# A nanobody against a Corynebacterium DUF3887 protein

Target sequence: MTATKTTHIAELGEKFLRHIINGEEAETVSMISPKLRKALPWSTIYSVWEDVLTETGAFESFDDTQVTSLGGTRTKEPTSQKLLSKILGTSLVITTLKHEAGEWMARVAFDRHENVIGLLILPVDATEFPF

Starting nanobody sequence: QVQLVESGGGLVQAGDSLRLACAASGITFSNAAMGWFRQAPGKEREYIARINPKGDKTYYADSVKGRYTISRDNAKNTAYLQMNSLKPEDTANYYCAAFTYEPYPNYFRVYPYWGQGTQVTVSS

Structure prediction before any mutation:
Amino acid sequence: MTATKTTHIAELGEKFLRHIINGEEAETVSMISPKLRKALPWSTIYSVWEDVLTETGAFESFDDTQVTSLGGTRTKEPTSQKLLSKILGTSLVITTLKHEAGEWMARVAFDRHENVIGLLILPVDATEFPF
Amino acid sequence: QVQLVESGGGLVQAGDSLRLACAASGITFSNAAMGWFRQAPGKEREYIARINPKGDKTYYADSVKGRYTISRDNAKNTAYLQMNSLKPEDTANYYCAAFTYEPYPNYFRVYPYWGQGTQVTVSS
Repeated sequence: MTATKTTHIAELGEKFLRHIINGEEAETVSMISPKLRKALPWSTIYSVWEDVLTETGAFESFDDTQVTSLGGTRTKEPTSQKLLSKILGTSLVITTLKHEAGEWMARVAFDRHENVIGLLILPVDATEFPF
Repeated sequence: QVQLVESGGGLVQAGDSLRLACAASGITFSNAAMGWFRQAPGKEREYIARINPKGDKTYYADSVKGRYTISRDNAKNTAYLQMNSLKPEDTANYYCAAFTYEPYPNYFRVYPYWGQGTQVTVSS
């Protein structure tokens, strides 16, 4: 993966999160894979974001944004292989969301067409997650 | 059915200390983050303090930093707020909250739960 492609995917990940942070429904939905929009509708994304704000207050900044592939996850558990195989050949943007009262790890998965196929916002100390 | 019950509120004098407790039932307490909020008449609810599930990371609002201490006892399913050097502007209804987490295939959900509140009144 070239440095230019890695920088581009990182920017897409932060752009997607920024649309959520700013409450920009149309822009957020336009980035989601059409096949996934029923499973990850705006109402779900907004509820997730509202709950994040309730627990930890206002968003302040991204920190340590990284890009990896499916092979960058090091899980060997058989149960997790099903979900990881669904995102094989994908790019994964991982960043820290710094908030007033805490921090979150955000993970945004992109397919090979640069559409979002997964979004996780979870506690920074989480040790198990699907991607 | 999750229940959060605050206790320890009351009327005190400026400079006094007070300890609030929040007893939780109906959740796996050791997996929940705990927070304290307050709301004075005519004001918006204010975030005061947060403690993570393990109890090793804390947050305090600037207005209470150095005067308040959040803690938890996971064996007793209870969170605490020690409030020292109380001022009249600390007068408010104090609420505890518990934040639990549920994974889904494509997202992760936070579920907030709220107590009913306990009144703290600080007179001059």

The target was a DUF3887 domain-containing protein from Corynebacterium, possibly a single domain of it. The site combined a helical face carrying Asp51, Thr54 and Glu55 with strands bearing Ala101, Trp104 and Leu119. The nanobody met it mainly through its CDR3 loop, with help from CDR2 and the framework. Residues are numbered sequentially along each chain, without an antibody numbering scheme.

All structures and effects described here were computed, so they are plausible predictions that no measurement has verified. Each step altered the baseline, meaning the best design so far, which was initially the starting nanobody.

## CDR2 and the span of CDR3

The first step was Tyr59→Trp in the binder's CDR2, where tyrosine had rested against the target's Glu100 and Ala101. The predicted change in binding was a decrease, so the baseline stayed. Tryptophan touched Ala101 and Gly102 instead. The binder's Tyr47 lost its hydrogen bond to the backbone of target Glu55, and its Pro112 left target Thr54, suggesting that the larger ring disturbed the fit well beyond its own position.

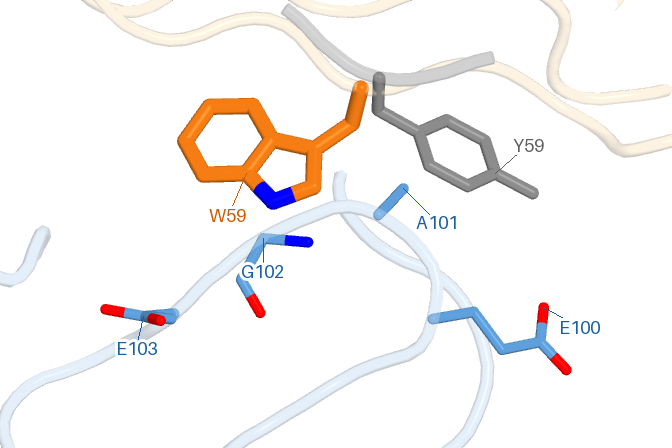
Tyr59→Trp beside target Glu100, Ala101 and Gly102, with the old side chain gray, the new one orange and target residues blue. Throughout, dashed lines are the polar contacts of just the one model drawn; the text counts only contacts that most of the models share.

Next came Asn106→His in CDR3, at a residue whose backbone was hydrogen-bonded to that of target Leu119. With this swap applied, predicted binding was enhanced, and the variant became the baseline. Histidine kept that bond, added one to the backbone of target Ile117 and leaned on target Leu36. Its ring, both flat and polar, probably suited a spot offering a greasy side chain beside an available backbone group. Elsewhere, the binder's Phe108 reached target Leu120, its Arg109 hydrogen-bonded to target Ser47, and its Pro112 moved from target Thr54 to Asp51.

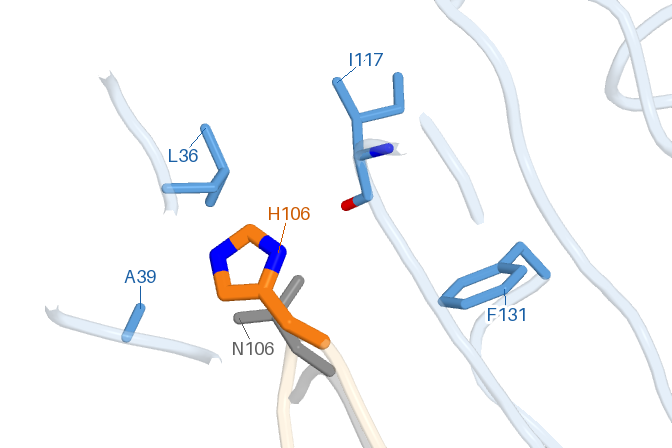
Asn106→His among target Leu36, Ala39, Ile117 and Phe131.

Pro112→Lys replaced that CDR3 proline, now lying against target Asp51. The computed verdict was that binding worsened greatly, and the swap was dropped. The variant could not be placed reliably on the target. A lysine near an aspartate might look attractive, but proline also restricts the backbone, and that stiffness may have helped shape the loop.

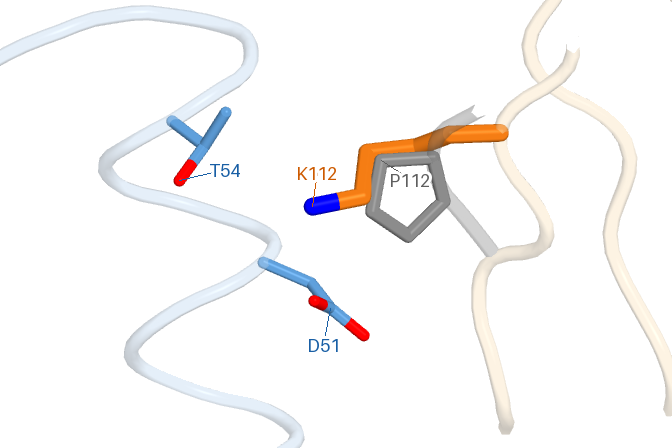
Pro112→Lys near target Asp51 and Thr54.

The following step paired Phe99→Trp with Arg109→Lys, both in CDR3. Phenylalanine had touched target Thr54 and Glu55, while arginine had a hydrogen bond to target Ser47 and a salt bridge to Asp51. The modelled effect was a decrease in binding, and neither swap was kept. Lysine preserved the arginine's interactions, and tryptophan retained only Glu55. These modest changes did not clearly explain the result or show which swap was responsible.

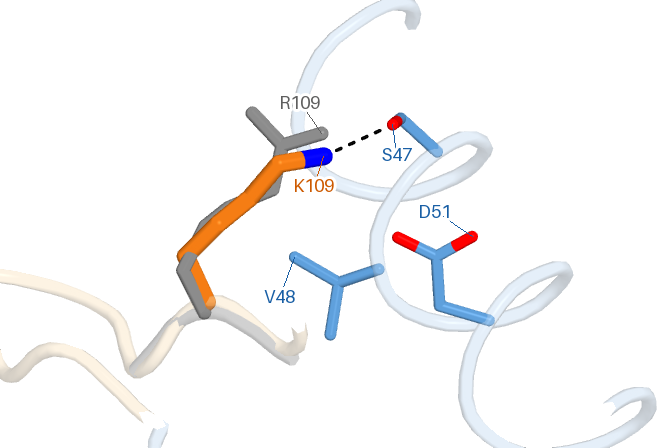
Arg109→Lys beside target Ser47, Val48 and Asp51.

Tyr101→Arg changed a CDR3 residue that hydrogen-bonded to target Glu55 and nestled against Glu55, Trp104 and Pro123. With arginine in place, binding was predicted to be reduced, leaving the baseline unchanged. Arginine formed a salt bridge with Glu55 and still touched Pro123, but lost Trp104. The binder's His106 and Phe108 also let go of target Leu36 and Leu120, respectively. The new charge pair apparently could not make up for the ring's fit.

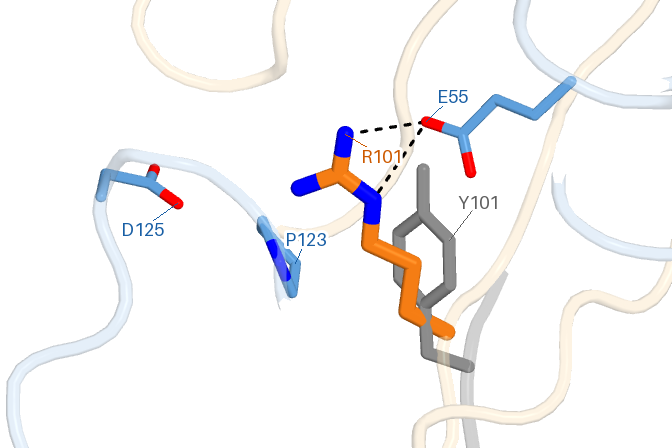
Tyr101→Arg with target Glu55, Pro123 and Asp125, the old binder being laid onto the new pose.

## Around target Glu55 and Leu40

One step combined Ala33→Ile in CDR1 with Arg50→Gly in CDR2. Alanine had only grazed target Glu55. Arginine had formed a salt bridge with it, lain against target Thr56 and Ala101, and hydrogen-bonded to the Ala101 backbone. The verdict from the model was much weaker binding, and the pair was discarded. No dependable arrangement of the complex emerged. Removing such a well-connected arginine was a plausible cause, although crowding by isoleucine could not be excluded.

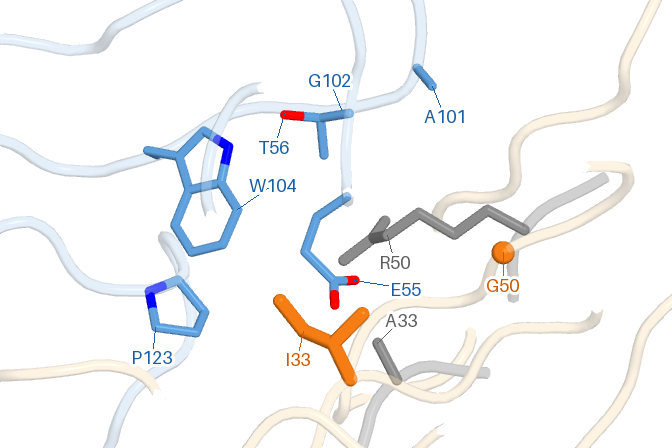
Arg50→Gly and Ala33→Ile near target Glu55, Thr56, Ala101 and Trp104.

Tyr107→Phe removed the hydroxyl from a CDR3 ring resting on target Leu40 and Thr44. The predicted change was a large decrease in binding, so tyrosine stayed. Phenylalanine touched the same residues, and the contacts therefore offered no explanation. The hydroxyl seemed to matter even without an identified bonding partner.

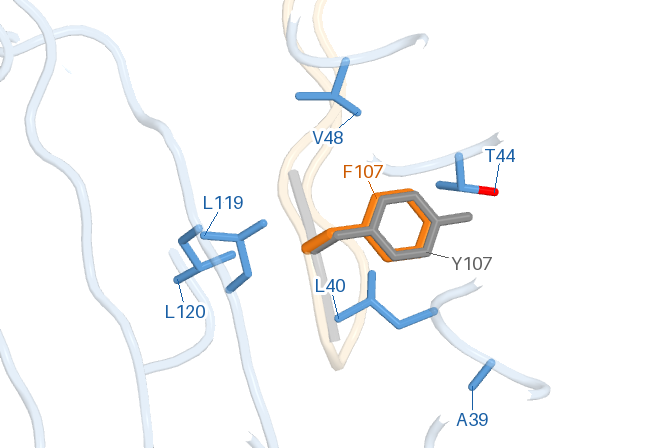
Tyr107→Phe among target Leu40, Thr44, Val48 and Leu119.

Arg50→His and Phe99→Leu then came together. The binder's arginine had engaged target Glu55, Thr56 and Ala101, and its phenylalanine had lain on target Thr54 and Glu55. With both applied, expected binding was sharply reduced, and the baseline stood. The position of the nanobody became uncertain. Histidine is shorter than arginine and mostly uncharged, while leucine lacks a flat ring, so either could have undermined the hold on Glu55.

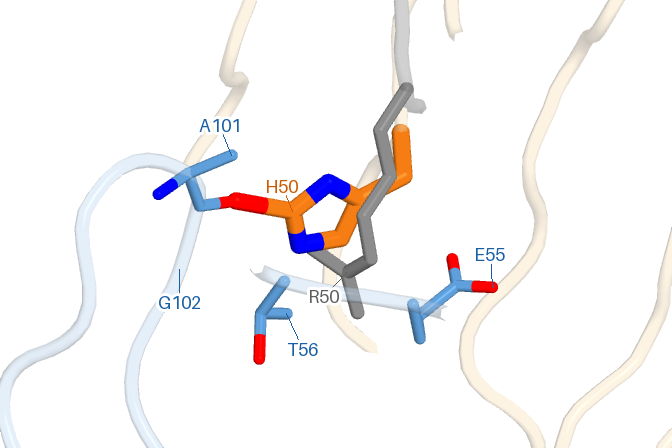
Arg50→His beside target Glu55, Thr56, Ala101 and Gly102.

Tyr101→Phe took away the binder hydroxyl that bonded to target Glu55, while keeping the ring that met target Trp104 and Pro123. In the computed verdict, binding worsened severely, and the swap was set aside. There was no trustworthy pose to inspect. Arginine here had offered a polar group without the ring, and phenylalanine offered the reverse, so the position probably needed both.

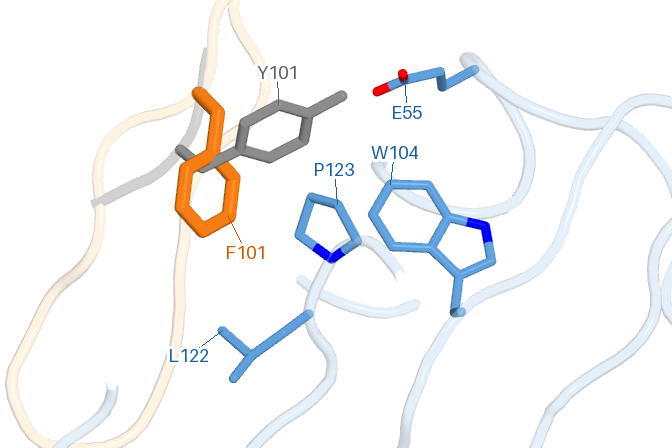
Tyr101→Phe with target Glu55, Trp104, Leu122 and Pro123.

## Beside target Asp51

Val110→Leu enlarged a CDR3 side chain that touched target Asp51 and Trp104. The modelled change in binding was a decrease, so valine remained. Leucine additionally reached target Val48 and Val52. However, the binder's Tyr101 lost its hydrogen bond and packing with target Glu55, and its Arg50 lost the bond to the target's Ala101 backbone. The extra nonpolar contact seemed to come at the expense of more valuable polar ones nearby.

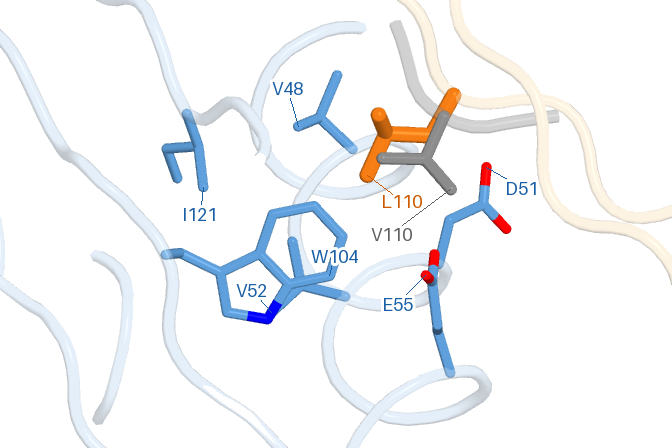
Val110→Leu among target Val48, Asp51, Val52 and Trp104.

Arg109→Asp reversed the charge of the binder residue that bonded to target Ser47 and paired with Asp51. With this swap applied, predicted binding was greatly reduced, and it was not kept. The hydrogen bond and salt bridge disappeared, and the new carboxylate sat close to that of Asp51. Repulsion between like charges was the likely penalty.

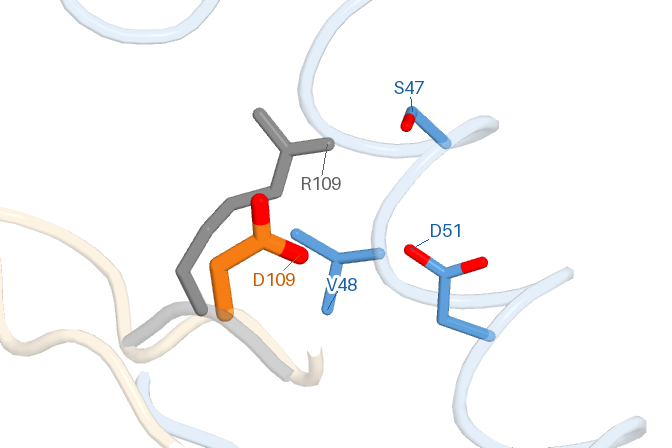
Arg109→Asp beside target Ser47, Val48 and Asp51.

Val110→His revisited the binder's valine next to target Asp51 and Trp104. The computed verdict was improved binding, and this variant became the baseline. Histidine kept those neighbors and added a hydrogen bond to the backbone of target Ile121, although the binder's Arg109 lost its bond to target Ser47. Since leucine was also larger than valine, bulk alone was an unlikely explanation. A flat ring able to reach a backbone partner probably made the difference.

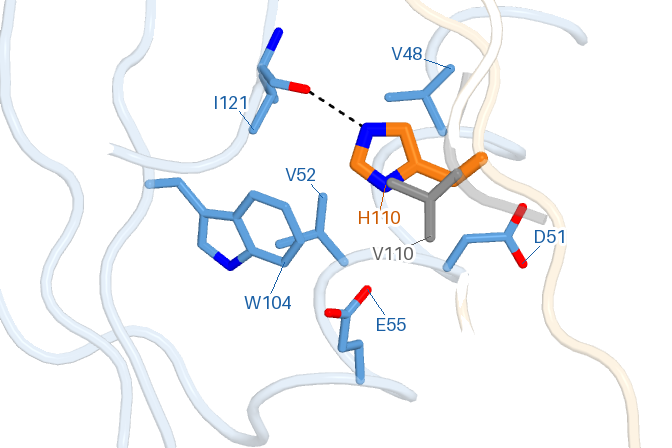
Val110→His among target Asp51, Trp104 and Ile121.

## The CDR2 contacts and the target's C-terminal stretch

Arg50→Leu changed the CDR2 arginine alone, which in this baseline lay against target Glu55 and Thr56 and formed a salt bridge with Glu55. The predicted effect was a steep decrease in binding, so arginine was retained. The model could not settle on a convincing complex. Leucine can pack but cannot pair with a carboxylate, which pointed to arginine's charge and reach as the important features.

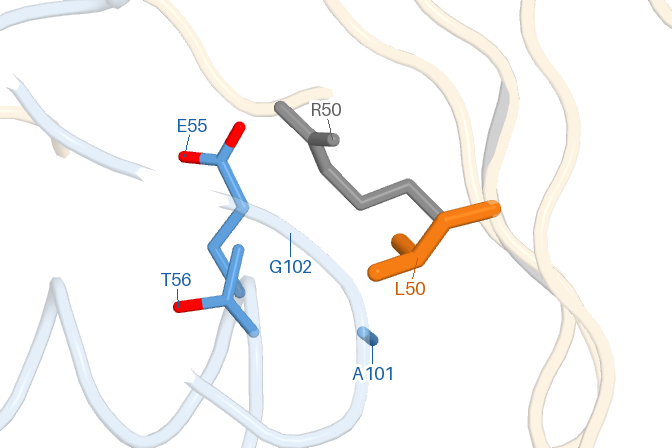
Arg50→Leu near target Glu55, Thr56 and Ala101, with the variant laid onto the earlier design's pose.

Tyr59→Met put a flexible chain in place of the CDR2 ring touching target Glu100 and Ala101. With methionine there, modelled binding was much reduced, and the baseline held. Like tryptophan, it traded Glu100 for Gly102. The binder's Tyr47 again lost its hold on target Glu55, this time along with Thr56. That shared pattern suggested that Tyr59 helped keep the neighboring framework tyrosine seated.

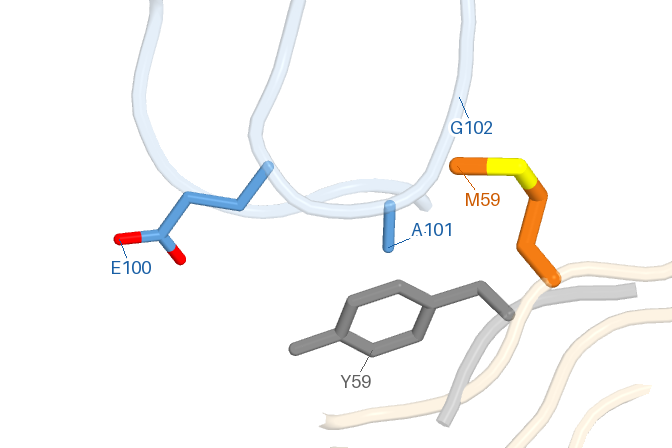
Tyr59→Met beside target Glu100, Ala101 and Gly102.

Arg50→Phe was then paired with Pro105→Glu in CDR3. Arginine had supplied its salt bridge to target Glu55 and contact with Thr56, while proline had merely brushed target Leu83, Pro130 and Phe131. The predicted verdict was far poorer binding, and both swaps were dropped. No reliable placement was found. This matched every other variant lacking Arg50, though losing the proline may also have contributed.

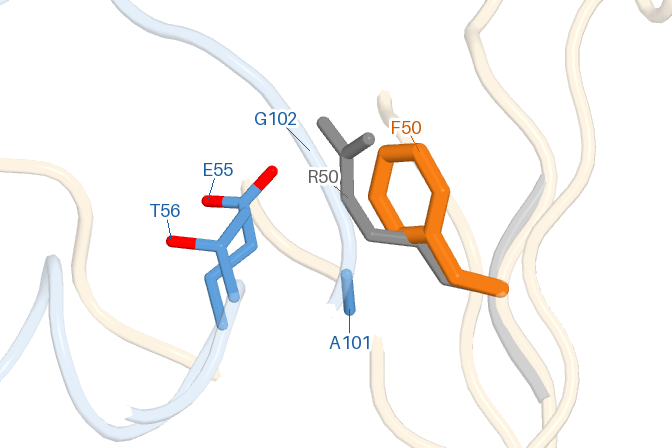
Arg50→Phe near target Glu55, Thr56 and Ala101, with the variant superimposed on the earlier design's pose.

Tyr104→Arg and Phe108→Ile altered CDR3 together. Tyrosine had skimmed target Pro130, and phenylalanine had rested on target Leu120, Leu122 and Phe129. The computed change in binding was an increase, making this the new baseline. Arginine likewise only skimmed Pro130, and isoleucine kept the leucines but not Phe129. The binder's Phe99 also left target Thr54. The contacts did not explain the gain, and neither swap could be credited alone.

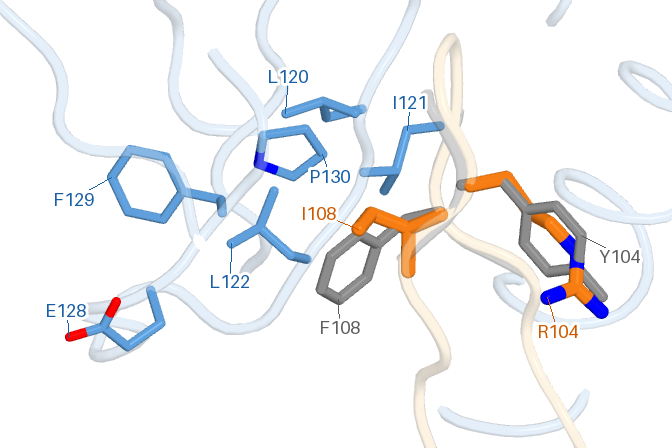
Phe108→Ile and Tyr104→Arg near target Leu120, Leu122, Phe129 and Pro130.

## The resulting complex

The best design overall carried Tyr104→Arg, Asn106→His, Phe108→Ile and Val110→His, all in CDR3. It was predicted to bind far better than the starting nanobody, and its interface was modelled with confidence.

Final nanobody sequence: QVQLVESGGGLVQAGDSLRLACAASGITFSNAAMGWFRQAPGKEREYIARINPKGDKTYYADSVKGRYTISRDNAKNTAYLQMNSLKPEDTANYYCAAFTYEPRPHYIRHYPYWGQGTQVTVSS

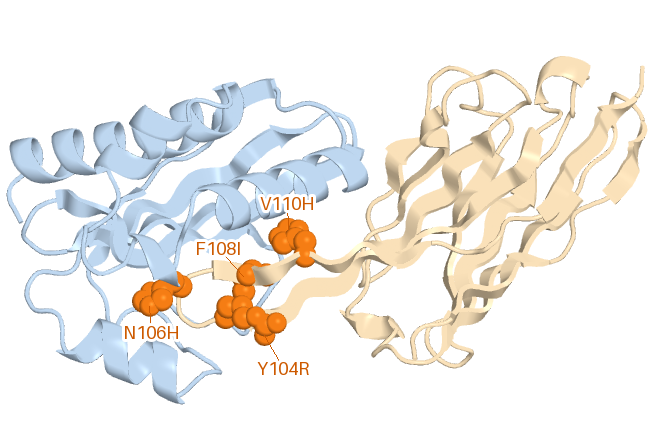
The whole final complex, with the target pale blue, the binder pale orange and side chains that differ from the start shown as orange spheres.

## What this target wants from a binder

The predictions favored a binder built around target Glu55. Binder Arg50 supplied a long, positive side chain for the salt bridge, Tyr101 supplied a hydroxyl and a ring against target Trp104 and Pro123, and Tyr47 bonded to the Glu55 backbone, apparently supported by Tyr59.

Along the target's strands, they favored histidines at binder positions 106 and 110, which combined packing with hydrogen bonds to the backbones of target Ile117 and Ile121. A hydrophobic residue at binder position 108 covered target Leu120 and Leu122, with isoleucine sufficient when accompanied by Arg104. The binder also fared best with tyrosine at 107, against target Leu40 and Thr44, and proline at 112.

The predictions argued against replacing binder Arg50, stripping the hydroxyl from Tyr101 or Tyr107, or putting a negative charge at position 109 near target Asp51. They also discouraged added packing that loosened the hydrogen bonds around target Glu55.